A nanobody against a Flavobacterium single-stranded DNA-binding protein

The surface covered by this nanobody is built mainly from beta strands, with adjoining loops, and mixes charged, polar and hydrophobic side chains. It belongs to the single-stranded DNA-binding protein of Flavobacterium. All structures and outcomes described here come from computation, and none has been measured in the laboratory.

Target sequence: MEIIGRLTADSTVKTIGENRQVLNFSIAMNDSYKPKDGEKKEVTTYVDCSFWRDAKRAQWLKKGAMVQLTGRIGLNAYIDREGNAVARLTFHVNEINILVFAKKEGQPIAVREGMNFVPDVSELPTEDLPF

Starting nanobody: DVQLQESGGGSVQAGGSLTLSCTASGLVSFDDVMGWYRQAPGKERELIATIITDDDIDYKDSVQGRFIITRDNTGDNTKSTVTLQMNRLKPEDTAVYYCNTEPIFSDHQTWGQGTRVTVSS

In silico complex, binder last:
């Protein structure tokens, strides 16, 4: 089965047990339709993806990247803290094809807040920030 | 919430066999990793086996070839049973054995209370 979508955030790597690594990311699959006498509507489906074969791929799987995935679809079901049944689409990824790479300026929003960034890339010769 | 209950521990002589069972109550995803850990007296808890599916199993070298992990999701995801068949037991296998679940998409692990295994020489 093949699906295509755009990463909603940077991928993450989780270590399970001692040394098993899984690469986790979510994609958005956009669809649109037009009701007979109405405006165009957009529908977005989210899928939580896991990839066991090569966690080093995380360096290329950043927010906004467009990917084609081959694998197996599934369902994760759980009870949330409020007692509600929740279900999410899952995808066990066998193959990843990056159709469009993420742009550098697409940094995660949470990274900038209150954190000192790594100042390494010396900015322009004039670091003229007033503060 | 998932709750785990181990059973099947006990005492056995070296060279013997025991079968441990872990029953999960609550919803466990087919993609969640289930496993067995053990903790010998005075030692750190160590991972000995993990299972996702029958085709995705990992063993620690010290138990490879002697221990067999299986997972049965009989009926649906609301009842999962993980079994550890322990063969050719050695005194070094004496420990408290813990069942564990580790979801892929969260950091919240769930642990059982443990079952004691004693192997006498």
């Amino acid at each position: 089965m093949e699906i295509i979508g755009r990463l909603t955030a940077d991928s993450t790597v989780k270590t399970i047990g001692e040394n098993r690594q899984v690469l986790n990311f979510s994609i958005a699959m956009n669809d649109s339709y037009k009701p007979k006498d109405g405006e165009k509507k957009e529908v977005t489906t989210y899928v939580d993806c896991s990839f066991w074969r090569d966690a080093k791929r995380a360096q290329w799987l950043k927010k906004g990247a467009m990917v084609q995935l081959t694998g197996r679809i599934g369902l994760n079901a759980y009870i949330d803290r409020e007692g509600n049944a929740v279900a999410r689409l899952t995808f066990h990824v066998n193959e990843i094809n990056i159709l469009v790479f993420a742009k550098k300026e697409g940094q995660p929003i949470a990274v900038r807040e209150g954190m000192n960034f790594v100042p390494d890339v010396s900015e322009l010769p004039t670091e003229d920030l007033p503060f | 919430d998932v709750q785990l209950q181990e059973s099947g521990g006990g005492s056995v002589q070296a060279g013997g066999s025991l079968t441990l069972s872990c029953t999960a109550s609550g919803l466990v995803s087919f993609d969640d990793v289930m496993g067995w850990y053990r903790q010998a007296p005075g030692k750190e808890r160590e991972l000995i086996a993990t299972i996702i599916t029958d085709d995705d199993i990992d063993y620690k070298d010290s138990v490879q070839g002697r221990f067999i992990i299986t997972r049965d999701n009989t009926g649906d995801n609301t009842k999962s049973t993980v079994t550890l068949q322990m063969n050719r037991l050695k005194p070094e296998d004496t420990a408290v054995y813990y069942c564990n679940t580790e979801p892929i998409f969260s950091d919240h692990q769930t642990w059982g209370q443990g079952t004691r295994v004693t192997v006498s020489s």

Residues are numbered sequentially along each chain, without an antibody numbering scheme. Each mutant is made from the best design so far, called the reference, and is compared with it. The first reference is the starting nanobody, which cannot be placed on the target with confidence.

1. F105M, in the binder's CDR3, is inferior by the score. The substitution trades a rigid aromatic ring for a flexible, sulfur-containing chain. Neither version has a dependable pose, so the decline cannot be traced to a contact, and Phe105 stays.

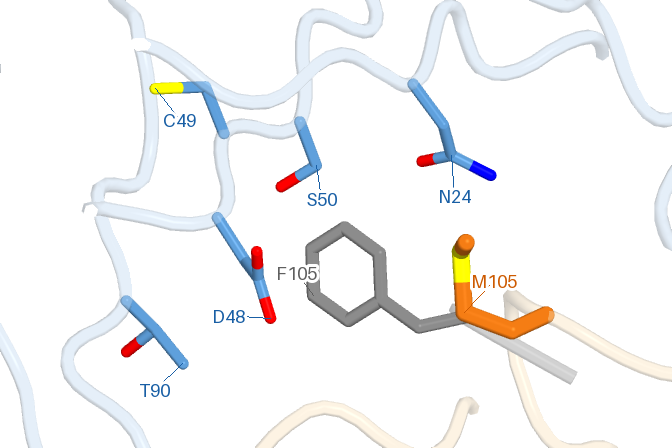
F105M near target Asn24, Asp48, Cys49, Ser50 and Thr90, with the old side chain gray, the new one orange and the target's residues blue. Each close-up shows one of several predicted models, with close polar atoms joined by dashes; only those that persist from model to model count as bonds in the text.

2. With I104L, at the neighboring CDR3 position, computed binding goes down. Leucine has the same volume as isoleucine but branches one carbon farther from the backbone. Shape may therefore matter here, although the binder's placement is too uncertain to show how. Ile104 is retained.

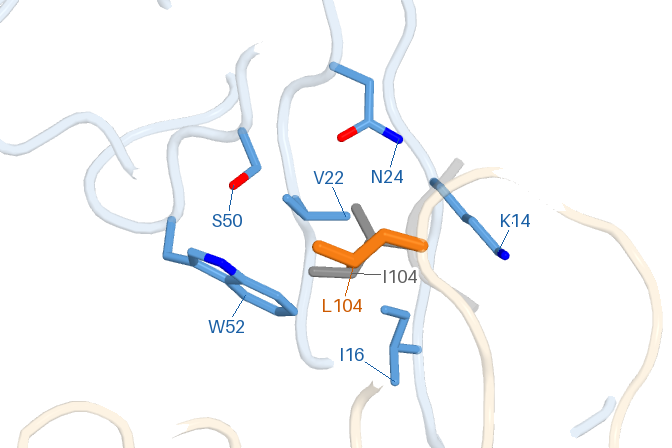
I104L with target Ile16, Val22, Asn24 and Trp52.

3. The CDR3 double mutant F105L/S106T is inferior by the score. It replaces the aromatic ring with a smaller aliphatic group and adds a methyl beside the serine hydroxyl. No reliable pose emerges, and this comparison cannot separate the two effects. Neither substitution is kept.

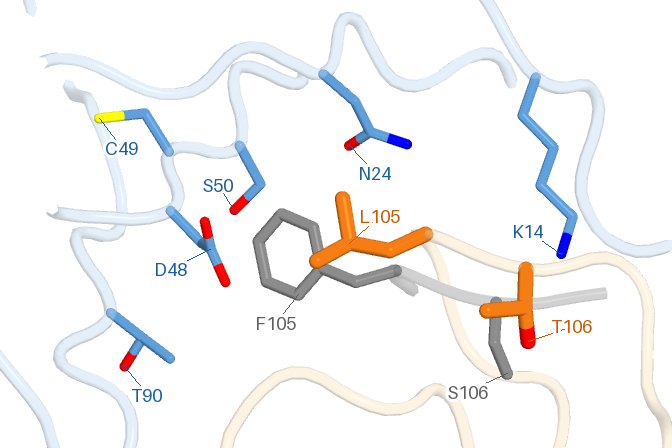
F105L/S106T with target Lys14, Asn24, Ser50 and Thr90.

4. E102D leaves computed binding about level. The shorter CDR3 acid is modelled in a salt bridge with target Lys14, whereas the reference offers no trustworthy contacts for comparison. This charge pair brings no net advantage, and the starting nanobody remains the reference.

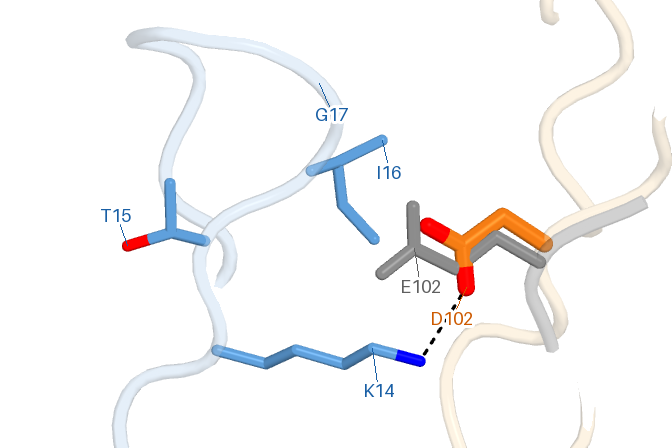
E102D beside target Lys14, Thr15, Ile16 and Gly17.

5. S29F/F30Y, in CDR1, is superior by the score. A confident pose now appears, with binder Phe29 lying against target Asn76 and Tyr78, while binder Tyr30 only grazes Asn76. A ring offers this strand far more surface than serine does, which makes Phe29 the likelier contributor, but neither substitution is tested alone. Both pass into the new reference.

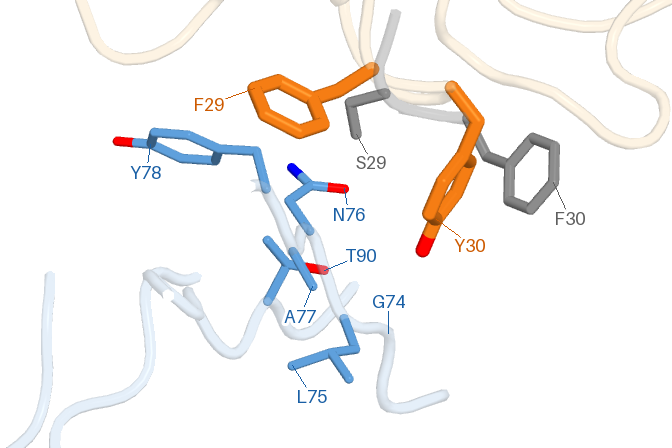
S29F/F30Y alongside target Asn76, Ala77, Tyr78 and Thr90.

6. S106P sends computed binding sharply down. In the reference, the backbone of CDR3 Ser106 forms a hydrogen bond with target Lys14; in the mutant, the pose is no longer credible. Proline lacks an amide hydrogen and restricts the backbone, and either property could disrupt this arrangement. Ser106 stays.

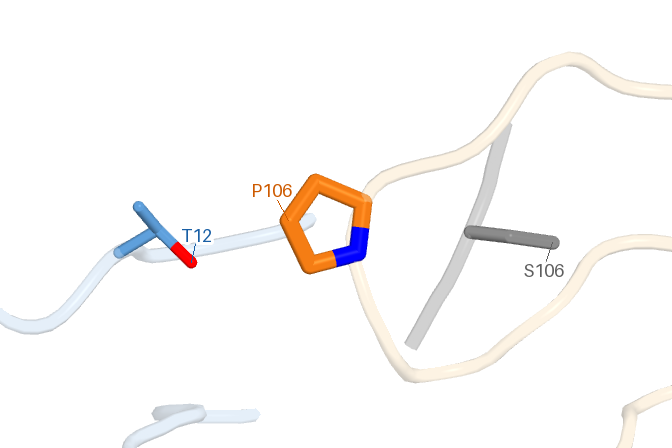
S106P with target Thr12.

7. F29H scores about the same as the reference. Binder His29 still rests on target Asn76 but exchanges Tyr78 for Thr90, to which it also forms a hydrogen bond. The rest of CDR1 adjusts: Leu27 moves from target Tyr78 to Ala77, Tyr30 meets target Gly74, and Asp31 meets target His92. A polar ring apparently serves as well as a nonpolar one, through different partners. Phe29 is retained.

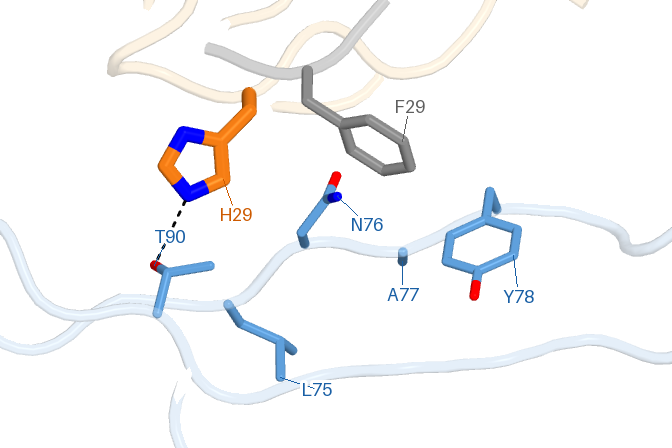
F29H with target Asn76, Tyr78 and Thr90.

8. Computed binding goes up with I104V. Like isoleucine, the CDR3 valine contacts target Trp52 and forms a backbone hydrogen bond to Asn24, but it also settles against Val22. Elsewhere, binder Phe29 gains target Ala77, and binder Asp107 forms a salt bridge with target Lys14. Removing one carbon while keeping the beta branch may let the loop seat more closely, a reading consistent with the poorer result for leucine. Val104 is carried forward.

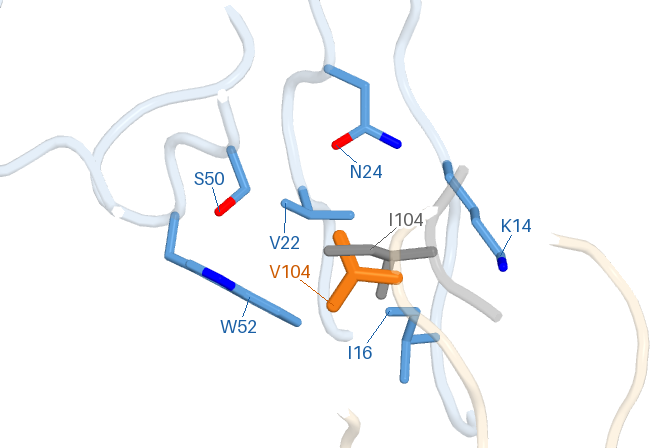
I104V among target Val22, Asn24 and Trp52.

9. S106T, now on its own, makes no appreciable difference to the score. Threonine preserves the backbone hydrogen bond from this CDR3 position to target Lys14, and the added methyl seems immaterial. This points to F105L as the liability in mutant 3, although the background was different there. The reference keeps Ser106.

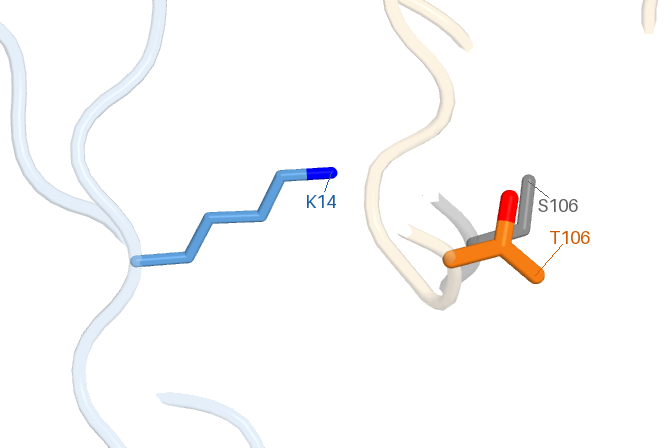
S106T next to target Lys14.

10. For I52P, in CDR2, computed binding is essentially unchanged. Binder Ile52 leans on target Trp52, whereas proline makes only glancing contact with that ring and with target Arg20. Since the looser fit costs so little, this hydrophobic contact is probably secondary. Ile52 remains.

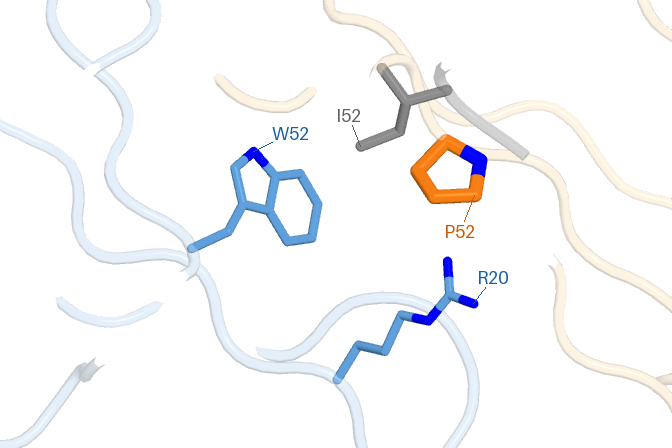
Binder substitution I52P with target Arg20 and Trp52.

11. F105I is far inferior by the score. The ring of CDR3 Phe105 spreads across target Asn24, Asp48, Cys49, Ser50 and Thr90, and with isoleucine the binder loses its well-defined placement. These mostly small, polar residues seem to form a floor suited to a broad, flat side chain. Methionine and leucine also appear in poorer mutants, so hydrophobicity alone is unlikely to suffice. Phe105 stays.

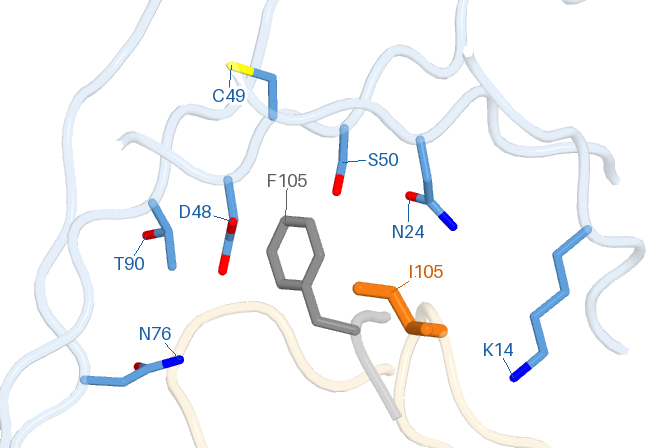
F105I over target Asn24, Asp48, Cys49, Ser50 and Thr90.

12. Computed binding goes down steeply with V104Q. The CDR3 valine sits against target Val22 and Trp52, with its backbone bonded to Asn24; the glutamine mutant cannot be positioned reliably. A longer, polar side chain is probably hard to accommodate on this nonpolar patch. Taken together, the variants at 104 suggest a preference for a compact, beta-branched hydrophobe, and valine is kept.

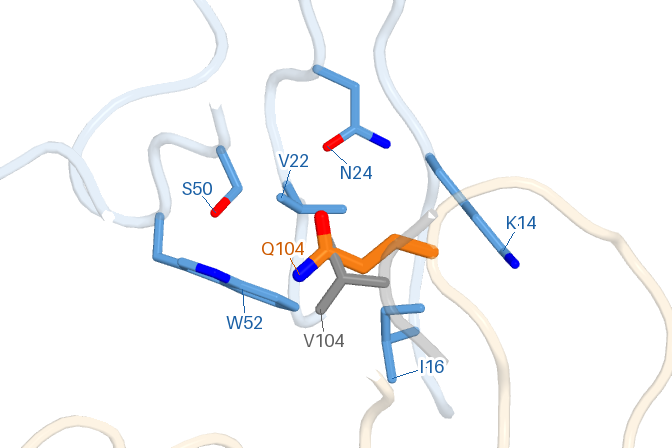
V104Q with target Val22, Asn24 and Trp52.

13. D58Y, in CDR2, ties approximately with the reference. The aspartate's salt bridge to target Arg20 gives way to tyrosine packing against the same residue, and binder Leu27 loses contact with target Tyr78. Arginine can partner either a carboxylate or an aromatic face, which may explain the even exchange. Asp58 is retained.

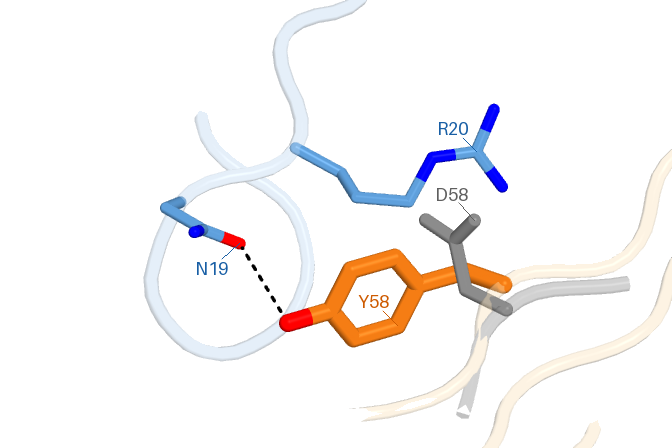
D58Y near target Asn19 and Arg20.

14. The CDR2 mutant D54L is superior by the score. Neither aspartate nor leucine has a persistent contact with the target, and the only differences elsewhere are losses: binder Phe29 leaves target Ala77, and binder Val104 leaves target Trp52. The contacts do not explain the gain, though an indirect effect of loop shape or of removing a negative charge is possible. Leu54 enters the reference.

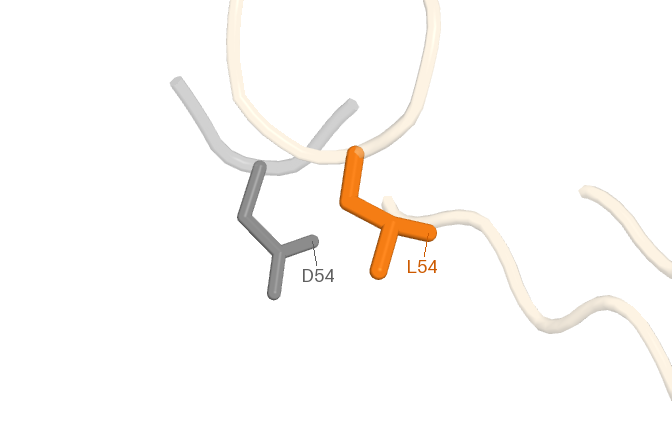
D54L, with the old binder laid onto the new pose and no target residue close enough to be drawn.

15. With I52V/T53K, both in CDR2, computed binding goes down. Binder Val52 keeps target Trp52 and adds His92, while Lys53 lies against His92 where threonine only brushed Arg72 and His92. Binder Phe29, Asp31 and Tyr37 gain contacts with target Ala77, Thr90 and Gly17, respectively. However, binder Leu47 parts from target Glu18, Asp58 loses its salt bridge to target Arg20, and Glu102 loses its hydrogen bond to the backbone of target Gly17. Loosening the hold on this loop region may outweigh the gains. Neither substitution can be singled out, and both are dropped.

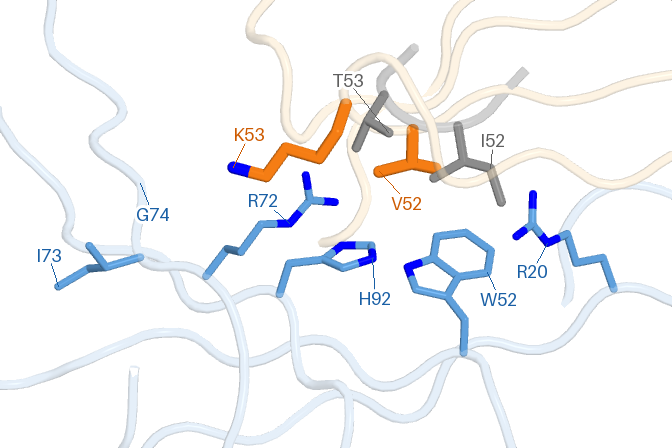
I52V/T53K with target Arg20, Trp52, Arg72 and His92.

16. E102D, repeated on the present reference, is inferior by the score. CDR3 Glu102 lies along target Ile16 and forms a hydrogen bond to the backbone of Gly17. Aspartate instead pairs with target Lys14, as in mutant 4, and binder Leu47 loses target Glu18. The extra methylene of glutamate probably supplies the reach to the loop. The earlier tie may reflect a starting design with no settled contacts to lose. Glu102 stays.

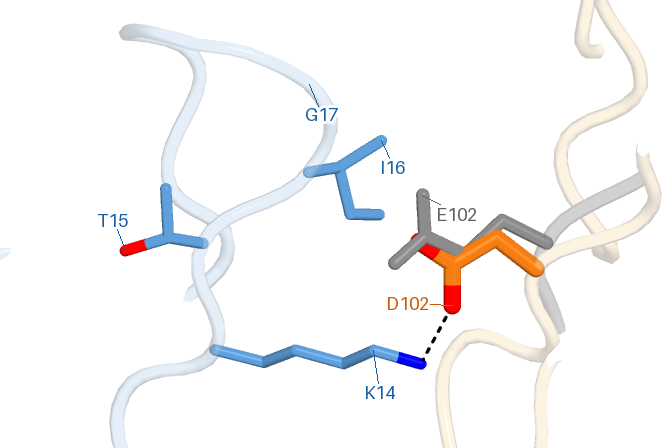
E102D with target Lys14, Ile16 and Gly17.

17. P103A makes computed binding go up. Proline and alanine at this CDR3 position both form a backbone hydrogen bond with target Lys14, so the contacts do not account for the difference. Release from the proline ring may let the loop lie more comfortably along the target's strands. Ala103 is adopted.

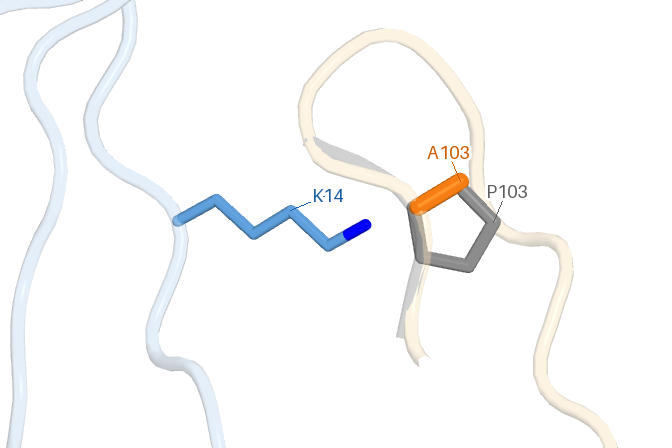
P103A beside target Lys14.

The best design overall is mutant 17, which carries S29F/F30Y/D54L/P103A/I104V. It is far superior to the starting nanobody by the score, and its interface is predicted with confidence.

Final nanobody: DVQLQESGGGSVQAGGSLTLSCTASGLVFYDDVMGWYRQAPGKERELIATIITLDDIDYKDSVQGRFIITRDNTGDNTKSTVTLQMNRLKPEDTAVYYCNTEAVFSDHQTWGQGTRVTVSS

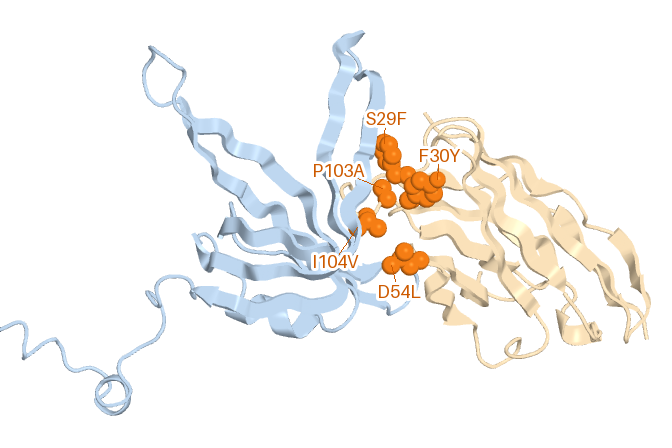
The whole final complex, with the target pale blue, the binder pale orange and the side chains that differ from the start as orange spheres.

The predictions favor an interface centered on CDR3. Binder position 105 calls for a flat aromatic ring over target Asn24, Asp48, Cys49, Ser50 and Thr90, and position 104 for a small, beta-branched hydrophobe against target Val22. Glutamate at 102 reaches target Ile16 and Gly17. The backbone matters too, bonding to target Lys14 from positions 103 and 106 and to Asn24 from 104. Alanine is preferred to proline at 103, while serine and threonine both suit 106.

Around this center, the models favor a ring at binder position 29, phenylalanine or histidine, beside target Asn76 and in the company of Tyr30. Target Arg20 accepts an acid or a tyrosine at binder position 58, and leucine is preferred to aspartate at 54 for reasons that remain unclear. The final model also places binder Val33 on target Ile16 and Trp52, pairs binder Asp56 with target Arg20, and holds target Glu18 with framework Leu47 and Lys60, although none of these binder positions is varied.

The changes to avoid, according to the predictions, are nonaromatic replacements at binder position 105, glutamine or leucine at 104, proline at 106, a shortened acid at 102, and CDR2 changes that loosen the hold on target Gly17, Glu18 and Arg20.